# Reading a minibinder's interface with a DUF1987 protein

The starting design is a 94-residue minibinder that sits with a helix and part of its sheet against the target, a DUF1987 domain-containing protein from Inhella.

Target sequence: MNSLHIEGSVSSPSIHADAERGTLEMAGDSYPENSFELFGPLIDWIEAYFRADDKPLQLRLKLRYLNTSSVKIMMDIFDLLEDQHRSGREVGVLWLYDARNERVAELAEEFKEDCSFPFQIQALAE

Starting binder sequence: GKYVEKTINNPSDEILDVLKKLLDDDISLSEIKDAFDELEDLILEEVGLDKDDPDLEVFLANEKPDPEDGHYGAVYVIDKKTDETTRYELYRYN

Backbone model:
């Protein structure tokens, strides 16, 4: 199972998915012109990861700004995690945010309310 | 995959209202989900595609409307089975 590495830009997050460690890291701002094109490879990776075996997956997120299209993609990703959690797989989310950014914290809390797997939201002092 | 650009002329008030909701910074997660579901149905019907086809998806382009020029944004229609993408610019003039 190959890892996935996507370099971030001003309008798109960095993405680092590691199949051996079972981790997915995403960081930055997200308002891409075409969210399907950007996130399609990530969705494909997650689905292939879950098909390959029964290993845990931990998400570590340092996302700051998400436009509504990116929010929709994250909803889809968390739905994939929820499905796996309900089937017995260990999954989790750690969302790290800048303490000055109350809006992203509120967004992360809304996501957490809809998830039944471990979902931690932690402020970082920068 | 195939990429095409097209135009939707004179979209309905319902389409424009949903686009406005999706550009609102205060929209909640449940509202975002409902709005994208509604946008998908409305756009697919507008362009003559099957709204119940699970291989069709609609995404909002990152383009700000300019109503003074009659421009109300853009959407992508993606056919996952054929790997085709169509970008529709939305225009409505008085």
């Amino acid at each position: 199972m190959n890892s996935l590495h996507i370099e971030g830009s001003v309008s798109s997050p960095s993405i680092h998915a590691d199949a051996e460690r079972g981790t997915l890291e995403m960081a930055g701002d997200s308002y891409p012109e075409n969210s399907f094109e950007l996130f399609g490879p990530l969705i494909d990776w997650i689905e292939a990861y879950f098909r390959a075996d029964d290993k845990p997956l931990q998400l570590r997120l340092k996302l700051r700004y998400l436009n509504t299209s990116s929010v929709k993609i994250m909803m889809d990703i968390f739905d994939l995690l929820e499905d796996q959690h309900r089937s017995g797989r260990e999954v989790g989310v750690l969302w790290l945010y800048d303490a000055r950014n109350e809006r992203v914290a509120e967004l992360a809390e809304e996501f957490k309310e809809d998830c039944s797997f471990p979902f931690q939201i932690q402020a970082l002092a920068e | 995959g195939k990429y095409v650009e097209k135009t939707i002329n004179n979209p309905s008030d319902e389409i424009l209202d949903v686009l406005k909701k999706l550009l609102d910074d205060d929209i909640s997660l449940s509202e975002i989900k409902d709005a994208f579901d509604e946008l998908e149905d409305l756009i697919l019907e507008e362009v003559g595609l099957d709204k119940d086809d699970p291989d069709l998806e609609v995404f909002l382009a990152n383009e700000k409307p300019d109503p003074e020029d009659g421009h109300y944004g853009a959407v992508y229609v993606i056919d996952k089975k054929t790997d085709e993408t169509t970008r529709y610019e939305l225009y409505r003039y008085n």

The binder's second helix lays L29, I32, K33 and F36 against a helical face of the target that includes T68, V71, K72, M75 and F111. On the binder's strands, F59 and I78 meet the target's own F36, while Y76 and R87 engage target E33. Binder D25 and D26 reach target R103.

All structures and binding effects here are model predictions, and experiments might show something different. Each candidate is made from, and compared with, the parent, meaning the best design so far. Substitutions always refer to the binder.

## N62Y/R87H

Loop residue N62 hydrogen-bonds to the backbone of target Y31 and E33, and strand residue R87 forms a salt bridge with E33. What happens with tyrosine and histidine in their places?

Result: Computed binding goes down sharply. The binder shifts, Y62 only grazes E33, H87 finds no lasting partner, and binder Y76 loses its hydrogen bond to E33. Weaker pairing with this acidic loop is a likely cause, though the substitutions cannot be judged separately.

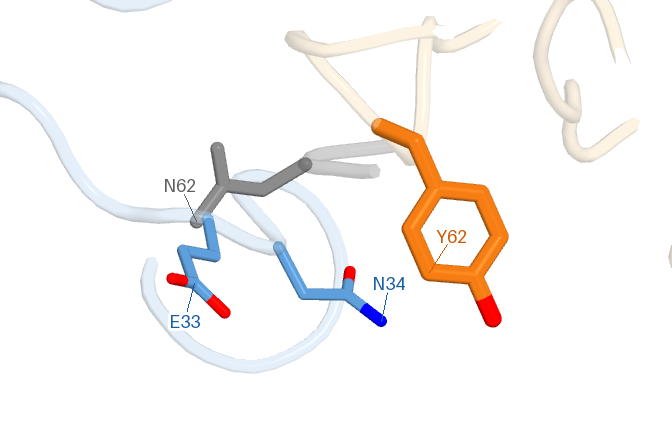
N62Y near target E33 and N34, with the old binder laid onto the new pose, the old side chain in gray, the new in orange and target residues in blue. Dashes in these pictures mark polar contacts in a single prediction; only those that persist from model to model count as bonds in the text.

## F59K/N62D

Strand residue F59 rests against target F36, and N62 holds the backbone of the Y31 loop. How does the design respond to a charge at each position?

Result: The candidate comes out far behind in the prediction. K59 still touches target F36 and gains a salt bridge with target D76, while D62 bonds to S35 and S69. However, the original loop bonds disappear, as do those from binder L60 to S69 and Y76 to E33. The new polar contacts apparently do not make up for the old.

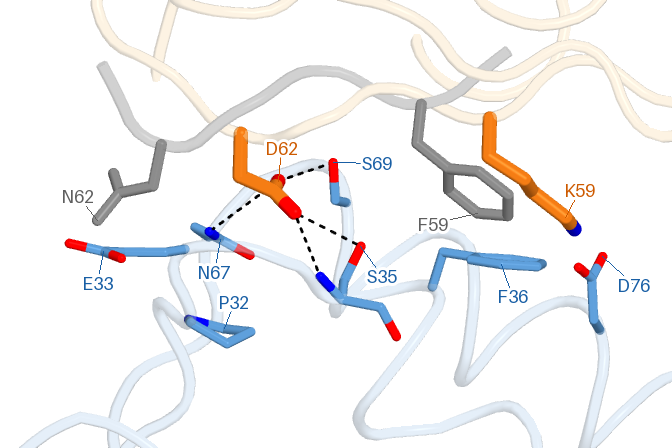
F59K and N62D among target E33, S35, F36, S69 and D76.

## L29A/F36M

On the second helix, L29 touches target V71, E110 and F111, and binder F36 covers T68, S69 and K72. What do alanine and methionine do here?

Result: Predicted binding falls a long way. A29 keeps only E110, adding a backbone hydrogen bond, and M36 keeps only K72. Thinner packing may be responsible, but this pair alone cannot show which position matters.

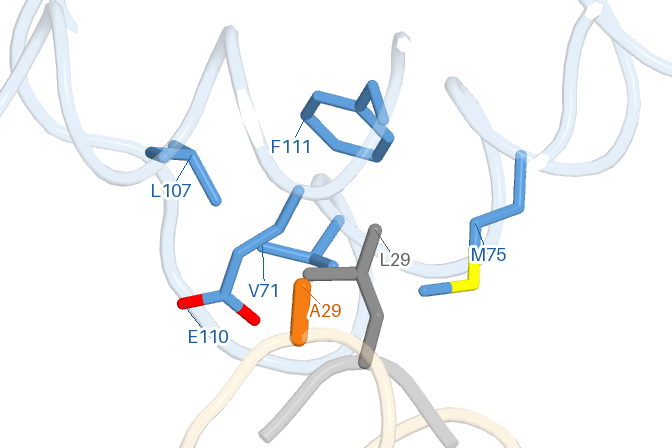
L29A beside target V71, M75, L107, E110 and F111.

## I27T

Loop residue I27 just brushes target T68. Does a polar threonine make a difference?

Result: Computed binding holds level, and the parent stays. T27 has no persistent contact with the target, suggesting that this side chain contributes little to the interface.

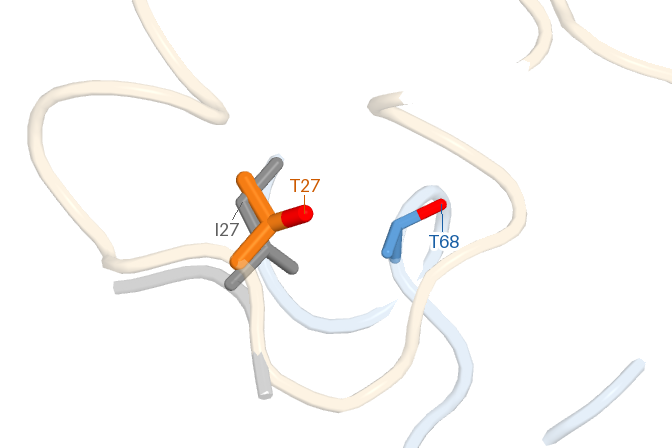
I27T near target T68.

## L22K/R87K

L22, in the first helix, hydrogen-bonds through its backbone to target T68, and R87 pairs with E33. What follows when both become lysine?

Result: This candidate lands far behind its parent in the prediction, with no reliable bound arrangement. Lysine preserves the charge at 87 but introduces one at 22, where leucine may support the binder's fold. Without contacts to inspect, that remains a guess.

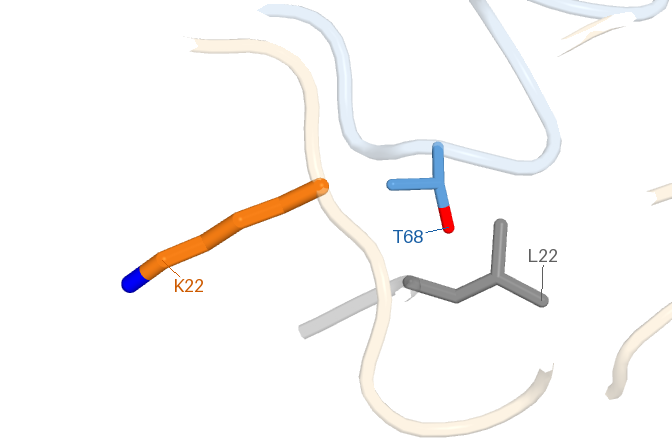
L22K near target T68.

## R87P

R87 reaches from the fourth strand to form its salt bridge with target E33. How does proline fare at this position?

Result: There is a large drop in computed binding. P87 makes no steady contact, and binder Y76 also loses its hydrogen bond to E33. Proline has neither a charge nor the backbone NH used in strand pairing, so it probably removes the salt bridge and disturbs the sheet together.

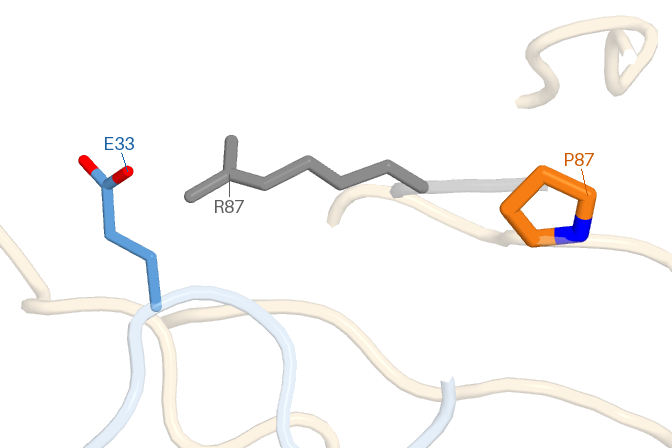
R87P near target E33.

## F36Q/Y76K

Binder F36 lies over target T68, S69 and K72, while Y76, on the third strand, bonds to E33 and leans on N34. What comes of exchanging these rings for glutamine and lysine?

Result: Computed binding goes down steeply, and the model cannot place the binder with confidence. Flexible polar chains may be poor stand-ins for broad aromatic surfaces, though either substitution could be responsible.

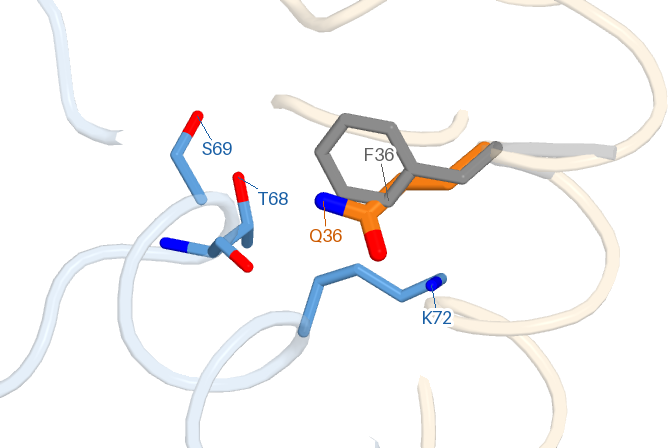
F36Q beside target T68, S69 and K72, with the variant laid onto the earlier design's pose.

## F59S/R87K

F59 contacts target F36, and R87 is paired with E33. What is the effect of serine at 59 together with lysine at 87?

Result: The candidate comes out ahead in the prediction, and both substitutions pass into the new parent. S59 hydrogen-bonds to target N34, K87 keeps the salt bridge, and binder E57 now settles against target F36. The small serine may let the strand sit more comfortably, but neither substitution can take sole credit. Since lysine is acceptable at 87 here, L22K becomes the likelier culprit in L22K/R87K.

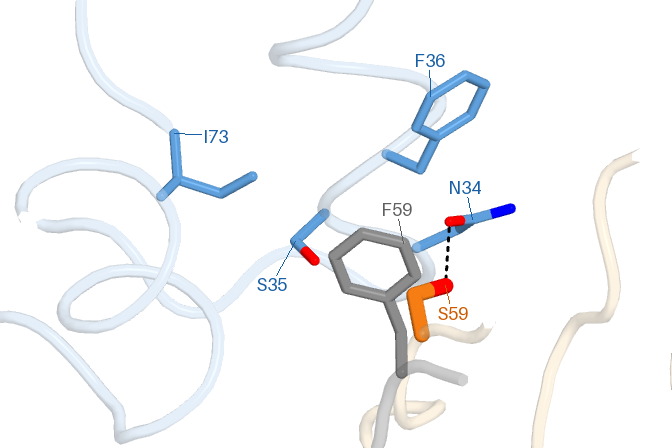
F59S beside target N34, S35, F36 and I73.

## L29A

In this parent, L29 touches target M75, E110 and F111. What does alanine do on its own?

Result: Predicted binding is essentially unchanged, so the parent is kept. A29 contacts only E110, where a new backbone hydrogen bond may offset the lost packing. This points to F36M as the costly part of L29A/F36M, although the parents differ.

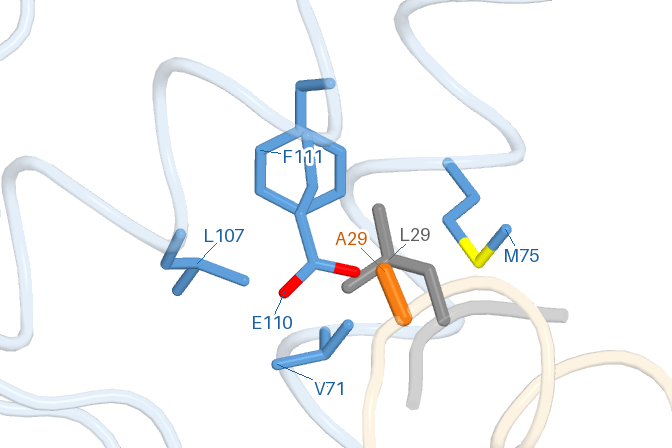
L29A facing target V71, M75, L107, E110 and F111.

## F36I/E57G

Binder F36 spans target T68, S69 and K72, and strand residue E57 rests on target F36. How do isoleucine and glycine compare?

Result: They leave the candidate far behind in the prediction, without a dependable binding position. Isoleucine is hydrophobic but lacks a flat ring, and glycine removes a side chain and can loosen a strand. Either could account for the loss.

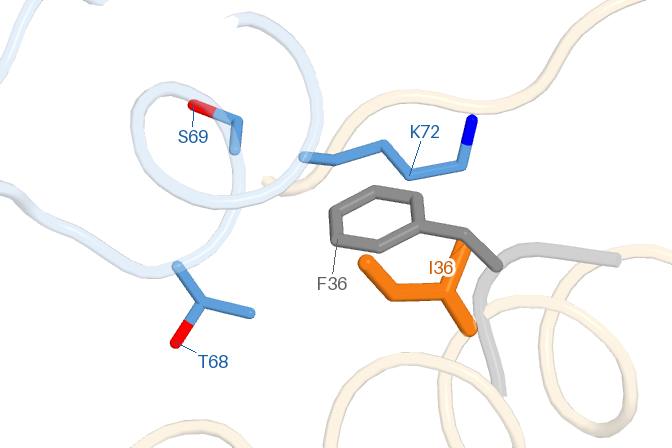
F36I beside target T68, S69 and K72.

## S59E

S59 hydrogen-bonds to target N34. What changes with a longer, negatively charged glutamate?

Result: Down goes computed binding, by a wide margin. E59 lies against target F36 instead of bonding to N34, and binder Y76 loses its hydrogen bond to E33. A carboxylate may be poorly suited to a spot beside an aromatic ring and near an acidic loop.

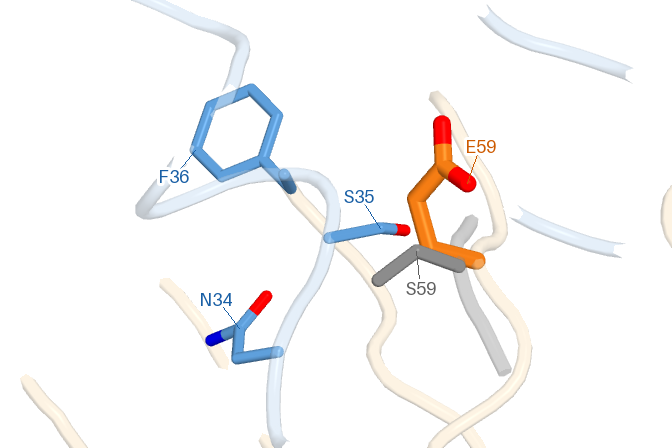
S59E beside target N34, S35 and F36.

## K33F

K33, on the second helix, lies against target M75. How does phenylalanine do beside that methionine?

Result: Computed binding drops heavily, and no trustworthy pose emerges. Although a ring is often a good partner for methionine, this spot may need lysine's flexibility or charge. There are no contacts to settle which.

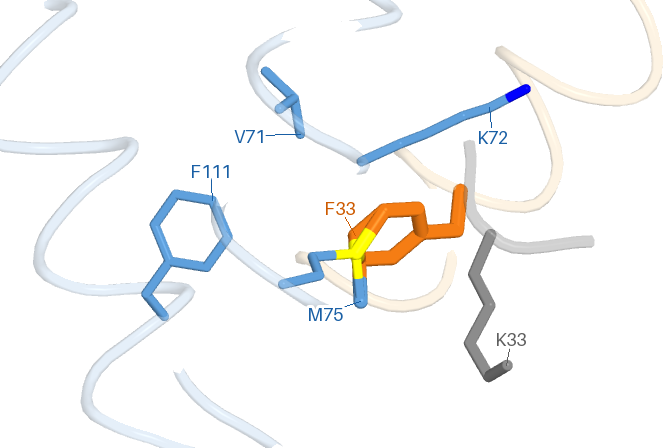
K33F near target V71, K72, M75 and F111.

## L29R

L29 sits against target M75, E110 and F111, a mix of hydrophobic and acidic side chains. What does arginine make of this patch?

Result: The prediction puts candidate and parent about even, and the parent remains. R29 touches E110 and F111 and forms a salt bridge with E110. Binder K33 gains a salt bridge to D79, but D26 loses its own to R103, and position 29 no longer reaches M75. Gains and losses seem to cancel.

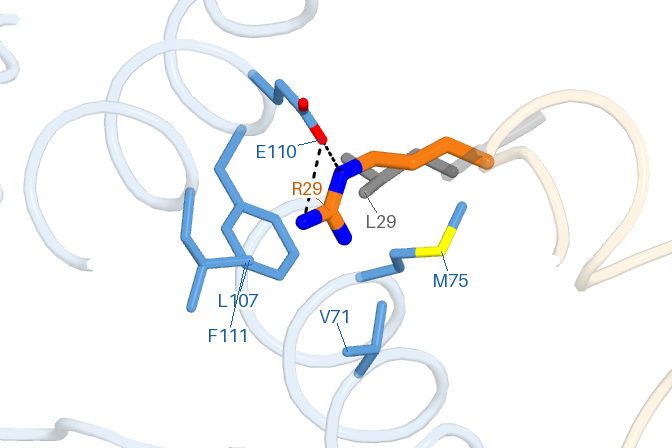
L29R among target V71, M75, L107, E110 and F111.

## L29F

The parent still has leucine at 29, touching target M75, E110 and F111. What about phenylalanine?

Result: Computed binding goes up, and F29 is carried forward. The ring keeps leucine's partners and adds V71 and L107. As with arginine, binder K33 pairs with D79 and D26 lets go of R103, so those shifts are unlikely to explain the gain. Position 29 tolerates varied side chains, but a broad ring probably fills this largely hydrophobic patch best.

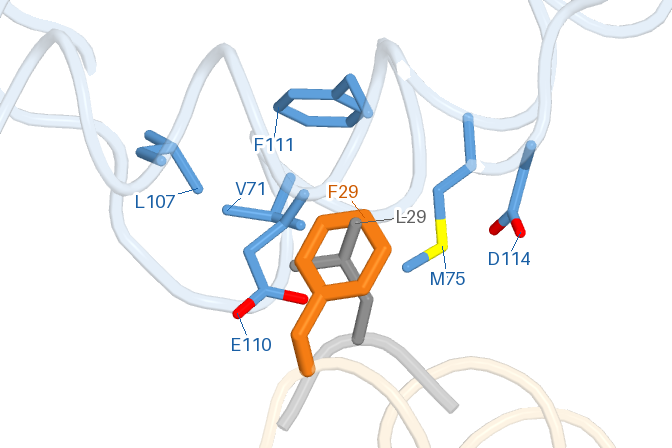
L29F among target V71, M75, L107, E110, F111 and D114.

## P65V

Binder P65 sits in a loop and makes no lasting contact with the target. Does valine there matter?

Result: The candidate moves ahead in the prediction and becomes the parent. V65 has no steady target contact either, while binder I32 loses touch with T68 and S59 loses its hydrogen bond to N34. The contacts do not explain the gain; a change in the loop's shape or flexibility is one possibility.

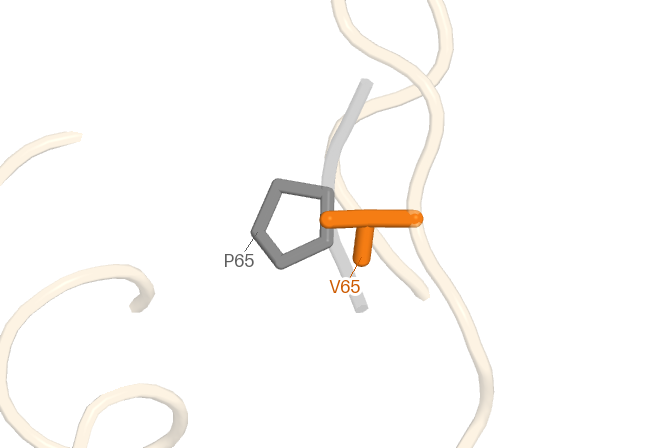
P65V, with no target residue close enough to be drawn.

## D25N

Loop residue D25 now only skims target Y65 and T68. What happens when neutral asparagine replaces it?

Result: Computed binding stays about where it was, and the parent keeps D25. N25 rests against T68, but neither that contact nor the missing charge appears to count for much.

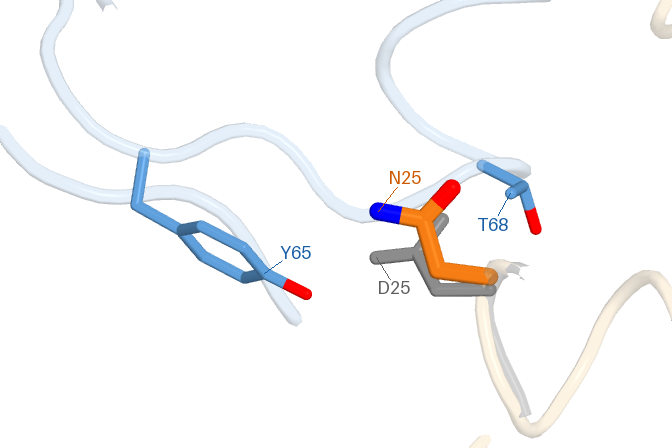
D25N near target Y65 and T68.

## F36W/Y76N

Binder F36 covers target T68, S69 and K72, and Y76 bonds to E33 while lying against E33 and N34. What results from a larger ring at 36 and a shorter side chain at 76?

Result: The prediction places this pair far behind the parent. The binder shifts, W36 keeps S69 and K72 but leaves T68, and N76 only grazes target N34 and F36. Binder K33 and N62 also lose their bonds to D79 and Y31. Tryptophan may be too bulky, asparagine too short to reach E33, or both.

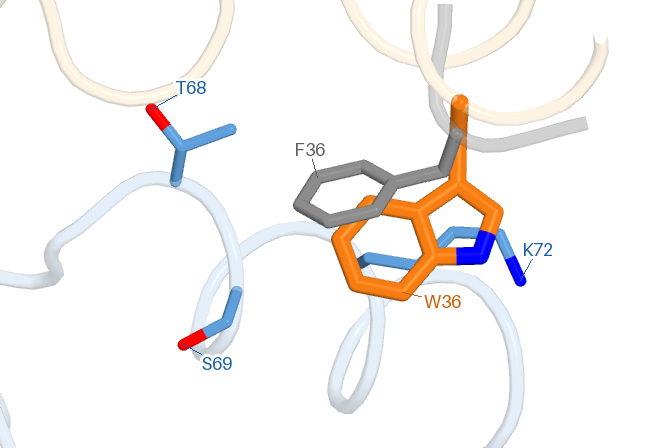
F36W beside target T68, S69 and K72.

## L22Q/S59N

The backbone of L22 hydrogen-bonds to target T68, and S59 now lightly touches target N34, S35 and F36. How do two amide side chains fare?

Result: Computed binding goes down markedly, and the model finds no convincing placement. Glutamine may weaken the helix packing that positions the backbone bond, or asparagine may crowd the site at 59. The pair does not separate these ideas.

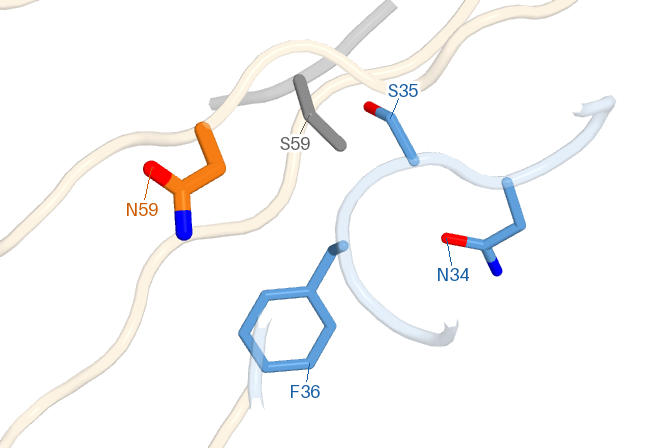
S59N near target N34, S35 and F36.

## What this target wants from a binder

The best design carries L29F/F59S/P65V/R87K. It comes out far ahead of the starting design in the prediction, with a confidently modelled interface.

Final binder sequence: GKYVEKTINNPSDEILDVLKKLLDDDISFSEIKDAFDELEDLILEEVGLDKDDPDLEVSLANEKVDPEDGHYGAVYVIDKKTDETTKYELYRYN

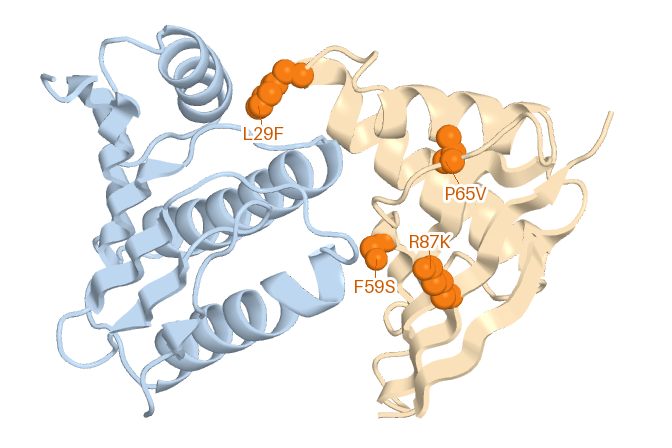
The whole final complex, with the target in pale blue, the binder in pale orange and the side chains that differ from the start as orange spheres.

On the target's helical face, the predictions favor phenylalanine at binder position 29, spread over V71, M75, L107, E110 and F111, with I32 beside it on V71. They favor keeping lysine at 33, which pairs with target D79, and phenylalanine at 36, over T68, S69 and K72. Every candidate that replaces binder F36 or L22, whose backbone bonds to T68, falls far behind, though each also carries another substitution.

Around target E33, the predictions favor a positive side chain at 87, tyrosine at 76 and asparagine at 62 to hold the loop's backbone. Loss of the hydrogen bond from Y76 to E33 repeatedly accompanies large drops in computed binding. Near target F36, which binder E57 and I78 cover, serine is the preferred residue at 59 among those tried. Valine is favored over proline at 65 for reasons the contacts leave open, while the substitutions at 25 and 27 make little difference.

The clearest things to avoid, according to the predictions, are proline at 87, glutamate at 59 and phenylalanine at 33. A new salt bridge is no guarantee of better computed binding, and the favored design instead fills the hydrophobic patch while keeping its hold on the E33 loop.